Tuning a minibinder against MMP0618

The binder covered an exposed strand edge, a neighboring helix and the loop between them on MMP0618, an uncharacterized protein from Methanococcus maripaludis. All structures here were computed models, and the binding outcomes were predictions drawn from them, not measurements.

Target sequence: MRILLKLFVESQNLGKAINALSEGGISGFYLKEYQGMSPDDWKGFLLAEEPEMAIKIVNELSQDTVVINSIVNIECLGKIKELVRKKLENDRYTLVELPVLGMEVNSPE

Starting binder, 71 residues: SEEFKRKVSEAIESFFEKLREAGATGYKVPFRSKGNEYWVQIYPPIEDEPEEVQKLIRDFFRKIVEIILER

Here is the predicted structure of the unmutated complex.
Amino acid sequence: MRILLKLFVESQNLGKAINALSEGGISGFYLKEYQGMSPDDWKGFLLAEEPEMAIKIVNELSQDTVVINSIVNIECLGKIKELVRKKLENDRYTLVELPVLGMEVNSPE
Amino acid sequence: SEEFKRKVSEAIESFFEKLREAGATGYKVPFRSKGNEYWVQIYPPIEDEPEEVQKLIRDFFRKIVEIILER
């Protein structure tokens, strides 16, 4: 089973975030830089369960923020979460875990 | 940005050289950037590699992030 991890951090903490994920055993990541997100806005998103609204709110906020996405095996999840908690214990972050129902990779030669 | 592409290419080449020296071959590292979005992936996923290789991966991801932040 695979889990899509979405880790939101302030840009200054990107190094710590990547260190935690890498030590936890990720093989790659997607990264997007944008301005403006707070943990309170994410709490509202999770409670509202309306992803399009949360994306709009995030895009309207004015802070240097980064989202890091990585698909991981569930066997690595516990280690990754512990590393994130330890390395970012004094920093703002939001970690979202989504089950991956399926994945197809097309890599033509 | 040509400088950005050059730095990324150099980081990937250095990573592959270090992997070869450590005896870890057969990997591909596609990288893509578009605006403020970036993807990097090591294929096949690295599993059961010695700590030396795992450290190379961590150093590589850190270098990629440094290059991204310097844009």
């Amino acid at each position: 089973m695979r889990i899509l991890l979405k880790l939101f951090v302030e840009s200054q903490n990107l190094g710590k975030a990547i260190n935690a994920l890498s030590e936890g055993g990720i093989s790659g990541f997607y990264l997007k830089e944008y301005q403006g997100m707070s943990p309170d806005d994410w709490k509202g998103f999770l409670l509202a369960e309306e992803p399009e609204m949360a994306i709009k709110i995030v895009n309207e906020l004015s802070q240097d923020t980064v989202v890091i996405n990585s698909i991981v095996n569930i066997e690595c999840l516990g280690k990754i979460k512990e590393l994130v908690r330890k390395k970012l214990e004094n920093d703002r972050y939001t970690l979202v875990e989504l089950p991956v129902l399926g994945m197809e990779v097309n890599s033509p030669e | 940005s040509e400088e950005f592409k050059r730095k990324v290419s150099e980081a990937i080449e250095s990573f592959f050289e270090k992997l070869r020296e450590a005896g870890a071959t057969g990997y591909k590292v596609p990288f893509r950037s578009k605006g403020n979005e970036y993807w990097v992936q090591i294929y096949p996923p690295i599993e059961d590699e010695p700590e030396e290789v795992q450290k190379l991966i961590r150093d590589f991801f850190r270098k990629i992030v440094e290059i991204i932040l310097e844009r």

The binder's second strand and its flanking residues paired backbone to backbone with target Ser27, Phe29, Leu31 and Glu33. Its second helix lay across the target's surface from Leu14 to Phe29. Each trial was made on the template, the best design so far, and judged against it.

Trial 1 tested E37R, and predicted affinity declined from the template's. On the binder's strand, Glu37 had hydrogen-bonded to target Tyr30 and rested against Lys32. Arginine still touched both, but lost the bond and brought a positive charge near the lysine, either of which may have hurt.

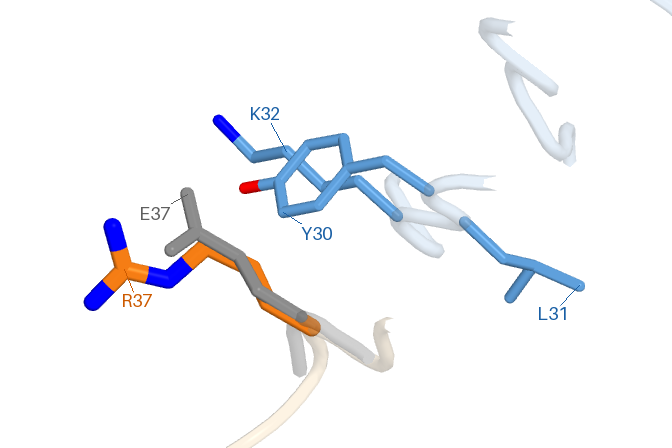
E37R beside target Tyr30 and Lys32, with the old side chain gray, the new one orange and target residues blue. The close-ups each come from a single predicted structure, whose polar contacts are dashed; the text follows the consensus of the predictions, so the two can differ.

In trial 2, the binder bearing W39F, F61H and R62M was predicted to stick about as well as the template. On the strand, Phe39 kept tryptophan's contact with target Tyr30. On the helix, His61 added a hydrogen bond to target Ser22, while Met62 traded arginine's bond to target Asn19 for contact with Gly15, Ile18 and Asn19. Gains and losses may have cancelled, and the set was not kept.

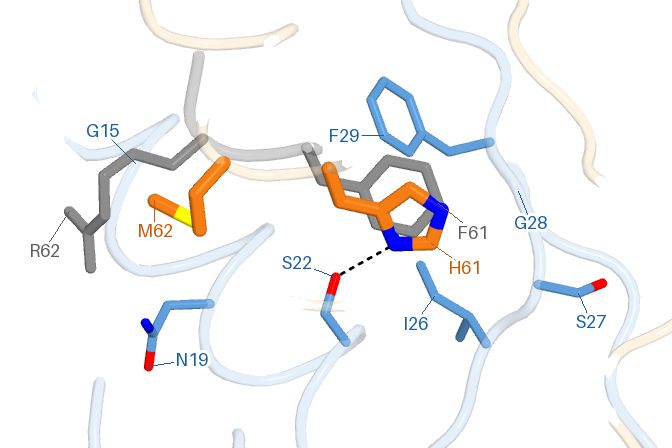
F61H and R62M with target Gly15, Asn19, Ser22 and Phe29.

Trial 3 placed Q54R on the binder, and computed affinity increased slightly. Gln54, in the second helix, had made no steady contact, whereas the longer arginine reached target Gly25. That extra reach may explain the small gain. This design became the template.

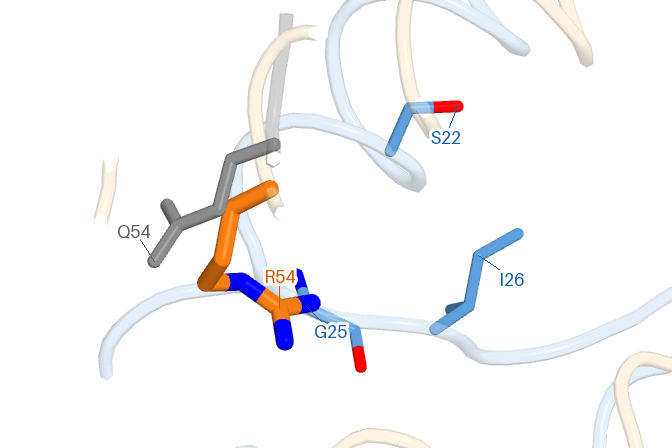
Q54R with target Ser22, Gly25 and Ile26.

With V40N in trial 4, modelled binding weakened. Asparagine preserved this strand position's backbone bond and contact with target Phe29, but its polar amide was probably a poorer partner for the aromatic ring than valine.

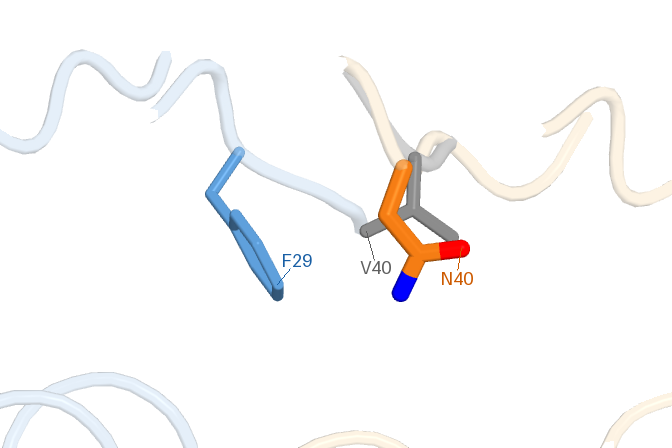
V40N with target Phe29.

For trial 5, N36K with I57M, binding was expected to be weaker than the template's. In the loop before the strand, Lys36 retained the backbone pairing with target Glu33 but lost asparagine's additional bond to that backbone and its contact with Lys32. Helix residue Met57 met target Ile26 more fully than isoleucine had. The loop change was a plausible cause, though neither mutation was tested alone.

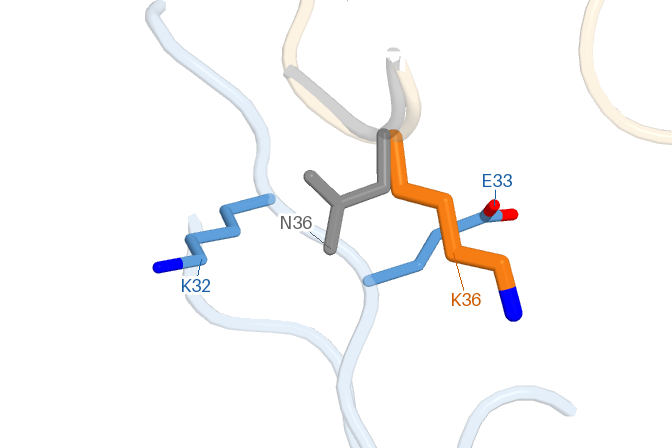
N36K with target Lys32 and Glu33.

Trial 6, V40M, was predicted to be detrimental to binding. Methionine, too, maintained the backbone bond and contact with target Phe29. Since both a polar and a longer nonpolar replacement fell short, the position seemed to prefer valine's compact, branched shape, which suits strands.

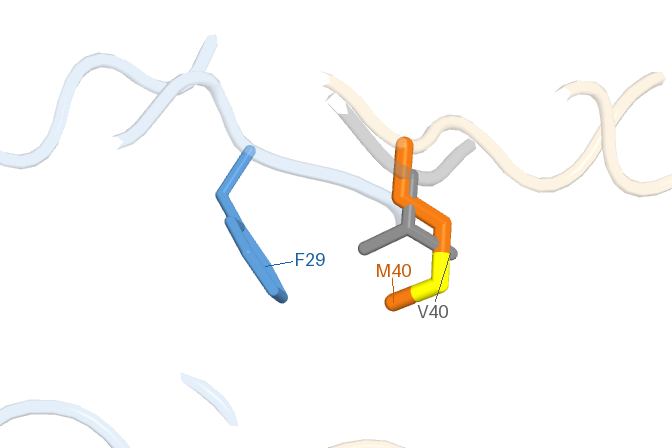
V40M with target Phe29.

Trial 7 tested E37V, and predicted affinity fell below the template's. Valine still lay against target Tyr30 and Lys32, but could form neither glutamate's hydrogen bond to the tyrosine nor the salt bridge it made to the lysine in this template. Together with E37R, this suggested that the carboxylate itself mattered.

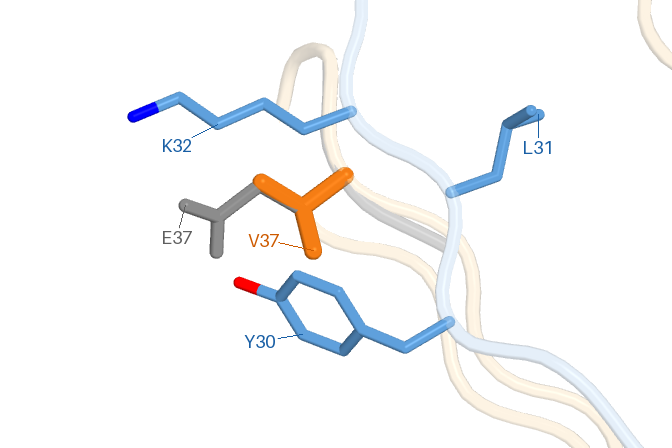
E37V with target Tyr30 and Lys32.

In trial 8, the binder bearing V65P was predicted to hold the target less well than the template. Proline retained valine's contacts with target Leu14 and Ile18, but binder Leu69 lost touch with Leu14. Lacking a backbone amide hydrogen, proline probably disturbed the second helix.

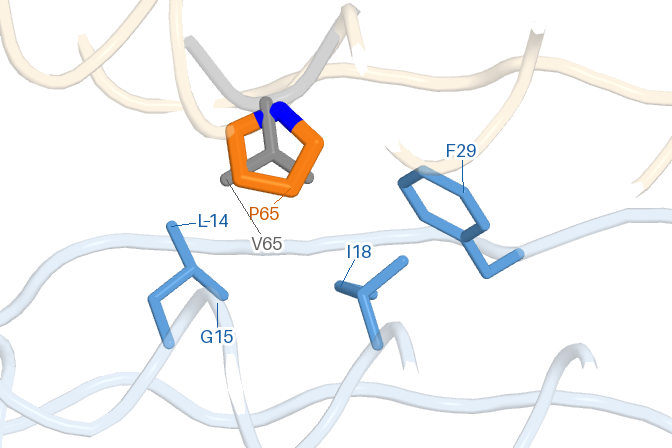
V65P with target Leu14 and Ile18.

Trial 9 placed V40N and F61H on the binder, and computed affinity decreased. His61 again bonded to target Ser22 and Asn40 stayed against Phe29, but binder Ile42 lost its backbone pairing with target Ser27. V40N had been unfavorable alone, so this said little about histidine.

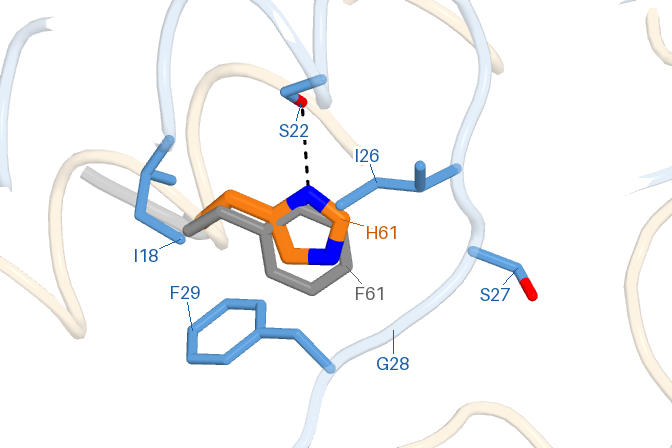
F61H with target Ser22, Ile26, Ser27 and Phe29.

With P45L in trial 10, modelled binding held steady. The loop proline had only grazed target Ser27, and leucine merely brushed Arg2, Ser27 and Met103. Neither seemed to contribute much, and proline stayed.

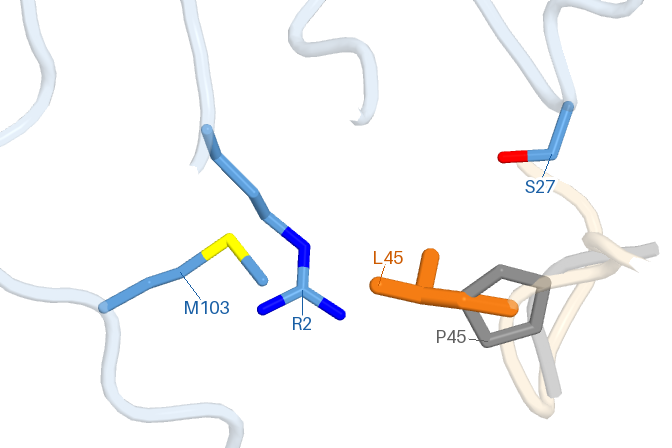
P45L with target Arg2, Ser27 and Met103.

For trial 11, combining R58Q, F61H and R62M, binding was expected to be stronger than the template's. Gln58 kept arginine's contacts with target Ser22 and Glu23 and added a hydrogen bond to Asn19. His61 bonded to target Ser22, while Met62 gave up arginine's bond to Asn19 and spread over Gly15, Ile18 and Asn19. Glutamine may thus have replaced a bond that trial 2 had simply lost, although those designs also differed at positions 39 and 54. All three helix mutations entered the template.

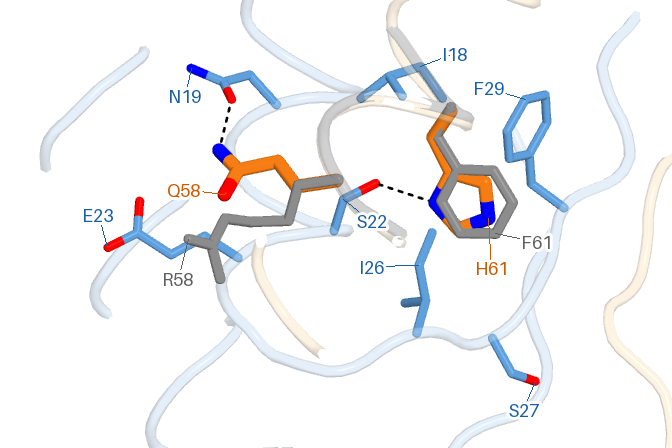
F61H and R58Q with target Asn19, Ser22, Glu23 and Phe29.

Trial 12, Y38V, was predicted to be neutral for binding and was not kept. Valine preserved the strand's backbone bond and contact with target Leu31, suggesting that the tyrosine ring was dispensable.

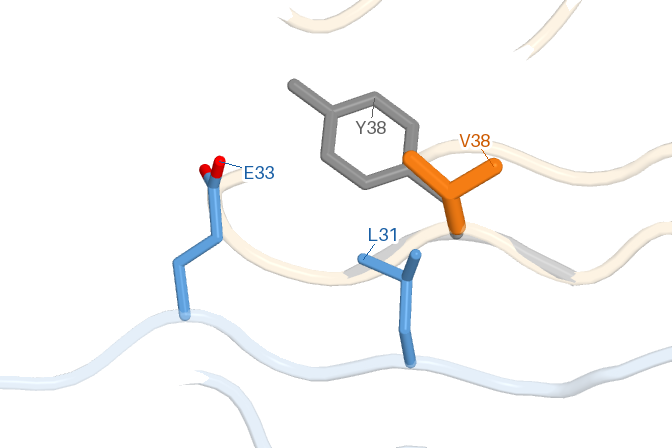
Y38V with target Leu31 and Glu33.

Trial 13 tested E37F with M62Q, and predicted affinity dropped far below the template's. Phe37 touched target Tyr30 but lost the hydrogen bond to it and the contact with Lys32. Gln62 bonded to the backbone of target Gly15 but no longer reached Ile18. Removing a carboxylate from the strand and a nonpolar contact from the helix may both have been costly, in unknown shares.

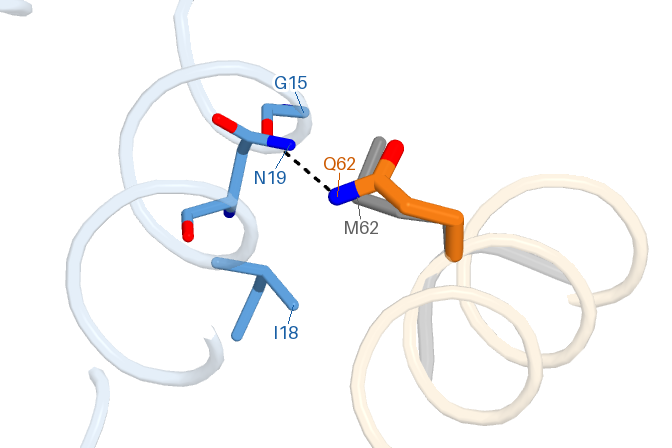
M62Q with target Gly15, Ile18 and Asn19.

In trial 14, the binder bearing I64V probably stuck less well than the template, though the prediction was uncertain. Both side chains at this helix position only skimmed target Phe29, so the contacts offered no clear explanation. Isoleucine stayed.

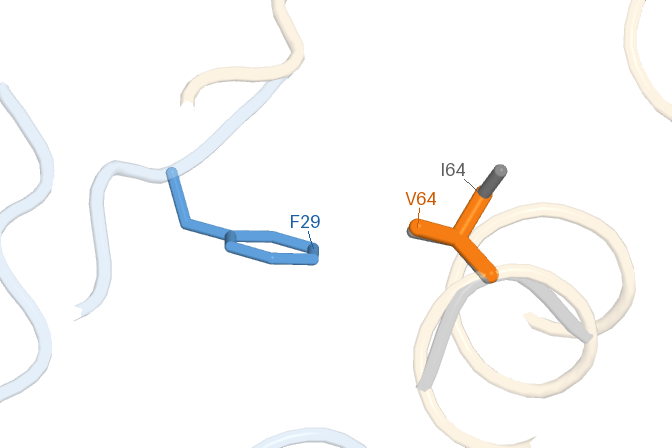
I64V with target Phe29.

Trial 15 placed E47D on the binder, and computed affinity roughly matched the template's. The shorter aspartate lost this loop's salt bridge to target Arg2 and only brushed Asn73. The bridge apparently added little, and the template was unchanged.

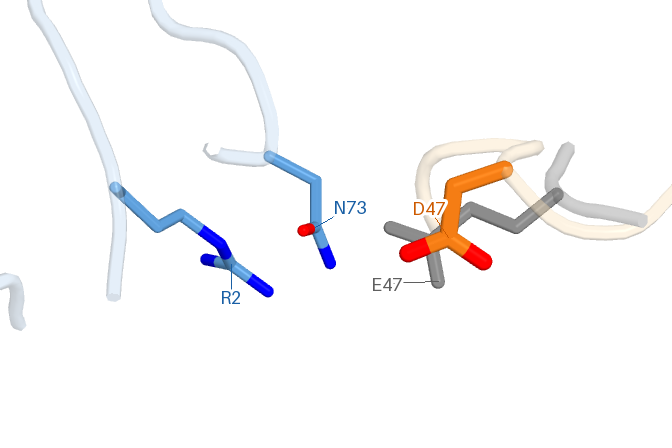
E47D with target Arg2 and Asn73.

With R54W in trial 16, modelled binding stayed level. Arg54 had been hydrogen-bonding to the backbone of target Ser22, Gly25 and Ile26, whereas tryptophan simply leaned on Gly25. Those bonds therefore seemed inessential, though arginine was retained.

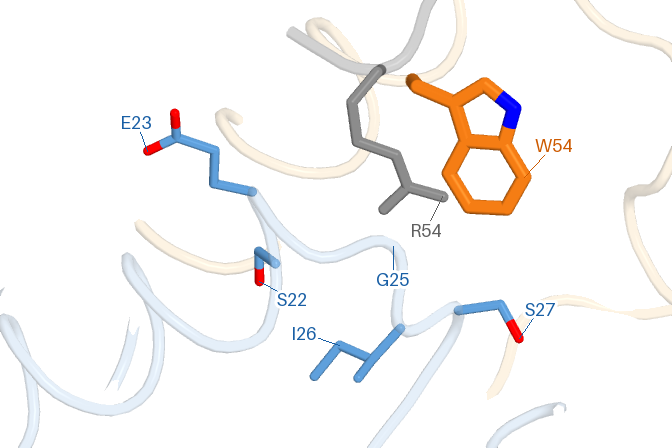
R54W with target Ser22, Gly25 and Ile26.

For trial 17, E47Y, binding was expected to be on par with the template's. Tyrosine exchanged the salt bridge to target Arg2 for contact with Ser27 and Asn73 and a hydrogen bond to the backbone of Ile71. The loop position again appeared tolerant, and glutamate stayed.

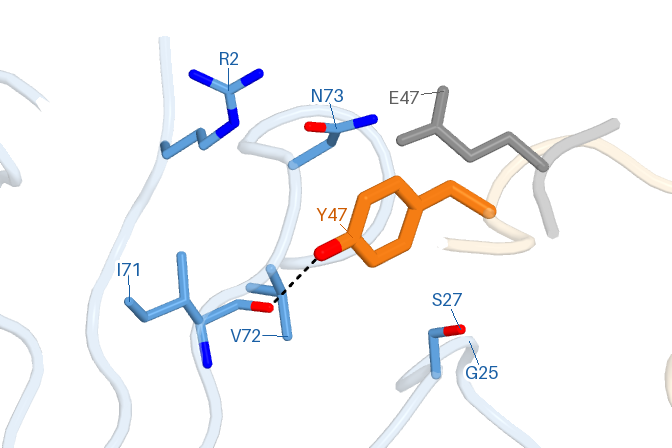
E47Y with target Arg2, Ser27, Ile71 and Asn73.

Trial 18, W39F with E49P, was predicted to benefit binding. Phe39 lay against target Tyr30 as tryptophan had, and loop position 49 made no steady contact before or after. Nearby, binder Gln41 gained a bond to the backbone of target Ser27 and contact with Gly28, while binder Arg54 lost its bonds to Ser22 and Gly25. Proline may have stiffened the loop, or the smaller ring may have let the strand settle, but neither was isolated. Both entered the template.

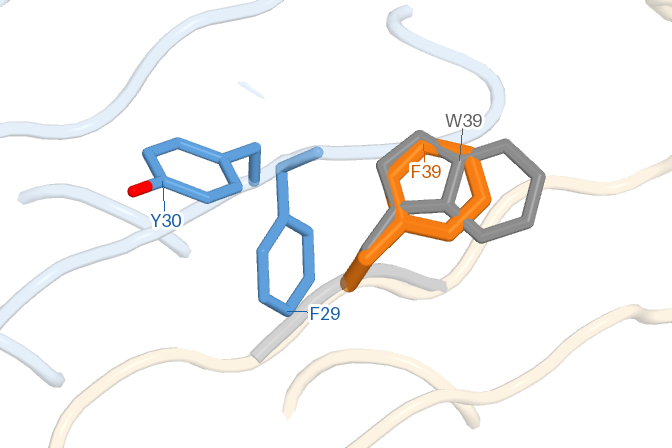
W39F with target Phe29 and Tyr30.

Trial 19 tested Y38F, E47D and V65L, and predicted affinity showed no real departure from the template's. Phe38 kept the strand's pairing with target Leu31, Asp47 this time held the loop's salt bridge to Arg2, and Leu65 preserved the helix's contacts with Leu14 and Ile18. These conservative mutations were not kept.

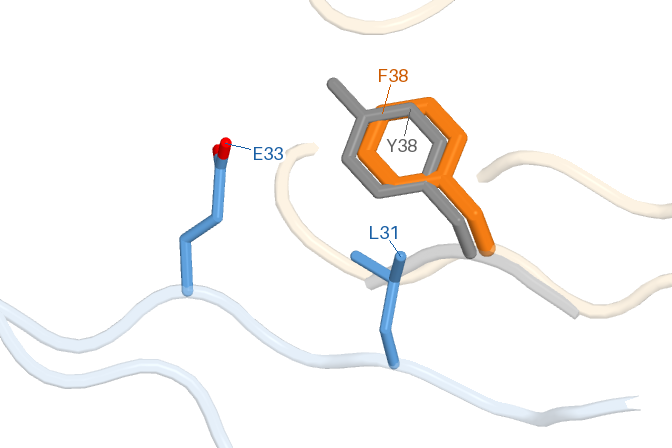
Y38F with target Leu31 and Glu33.

The best design in the series was that of trial 18, carrying W39F, E49P, Q54R, R58Q, F61H and R62M. It was predicted to bind far better than the start, with a confidently modelled interface.

Final binder: SEEFKRKVSEAIESFFEKLREAGATGYKVPFRSKGNEYFVQIYPPIEDPPEEVRKLIQDFHMKIVEIILER

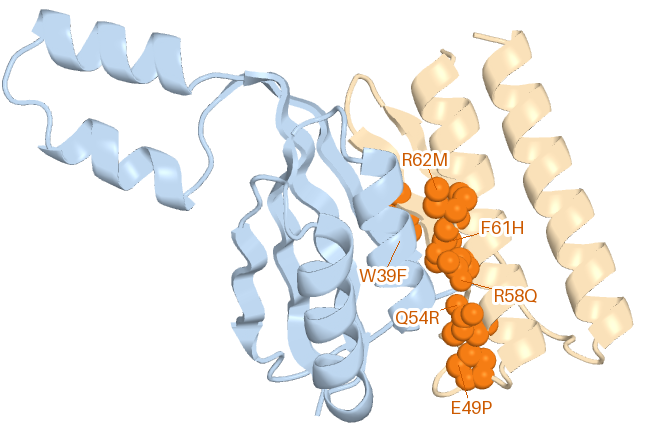
The final complex, with the target pale blue, the binder pale orange and side chains that differ from the start as orange spheres.

Overall, the predictions favored a binder strand paired along the target from Ser27 to Glu33, with glutamate at binder position 37 facing target Tyr30 and Lys32, and a compact valine at 40 against target Phe29. The best design also had asparagine at 36 and an aromatic ring at 39, where phenylalanine was favored jointly with a loop proline at 49.

On the binder's helix, they favored a long side chain at 54 and, as a set, Gln58 and His61 bonding to target Asn19 and Ser22 with Met62 covering target Ile18. Valine or leucine at 65 suited the nonpolar patch at target Leu14 and Ile18. Binder positions 38, 45 and 47 tolerated the replacements tried. The predictions argued against removing the carboxylate at 37, placing a polar or longer residue at 40, putting proline in the helix at 65 and, less certainly, shortening Ile64.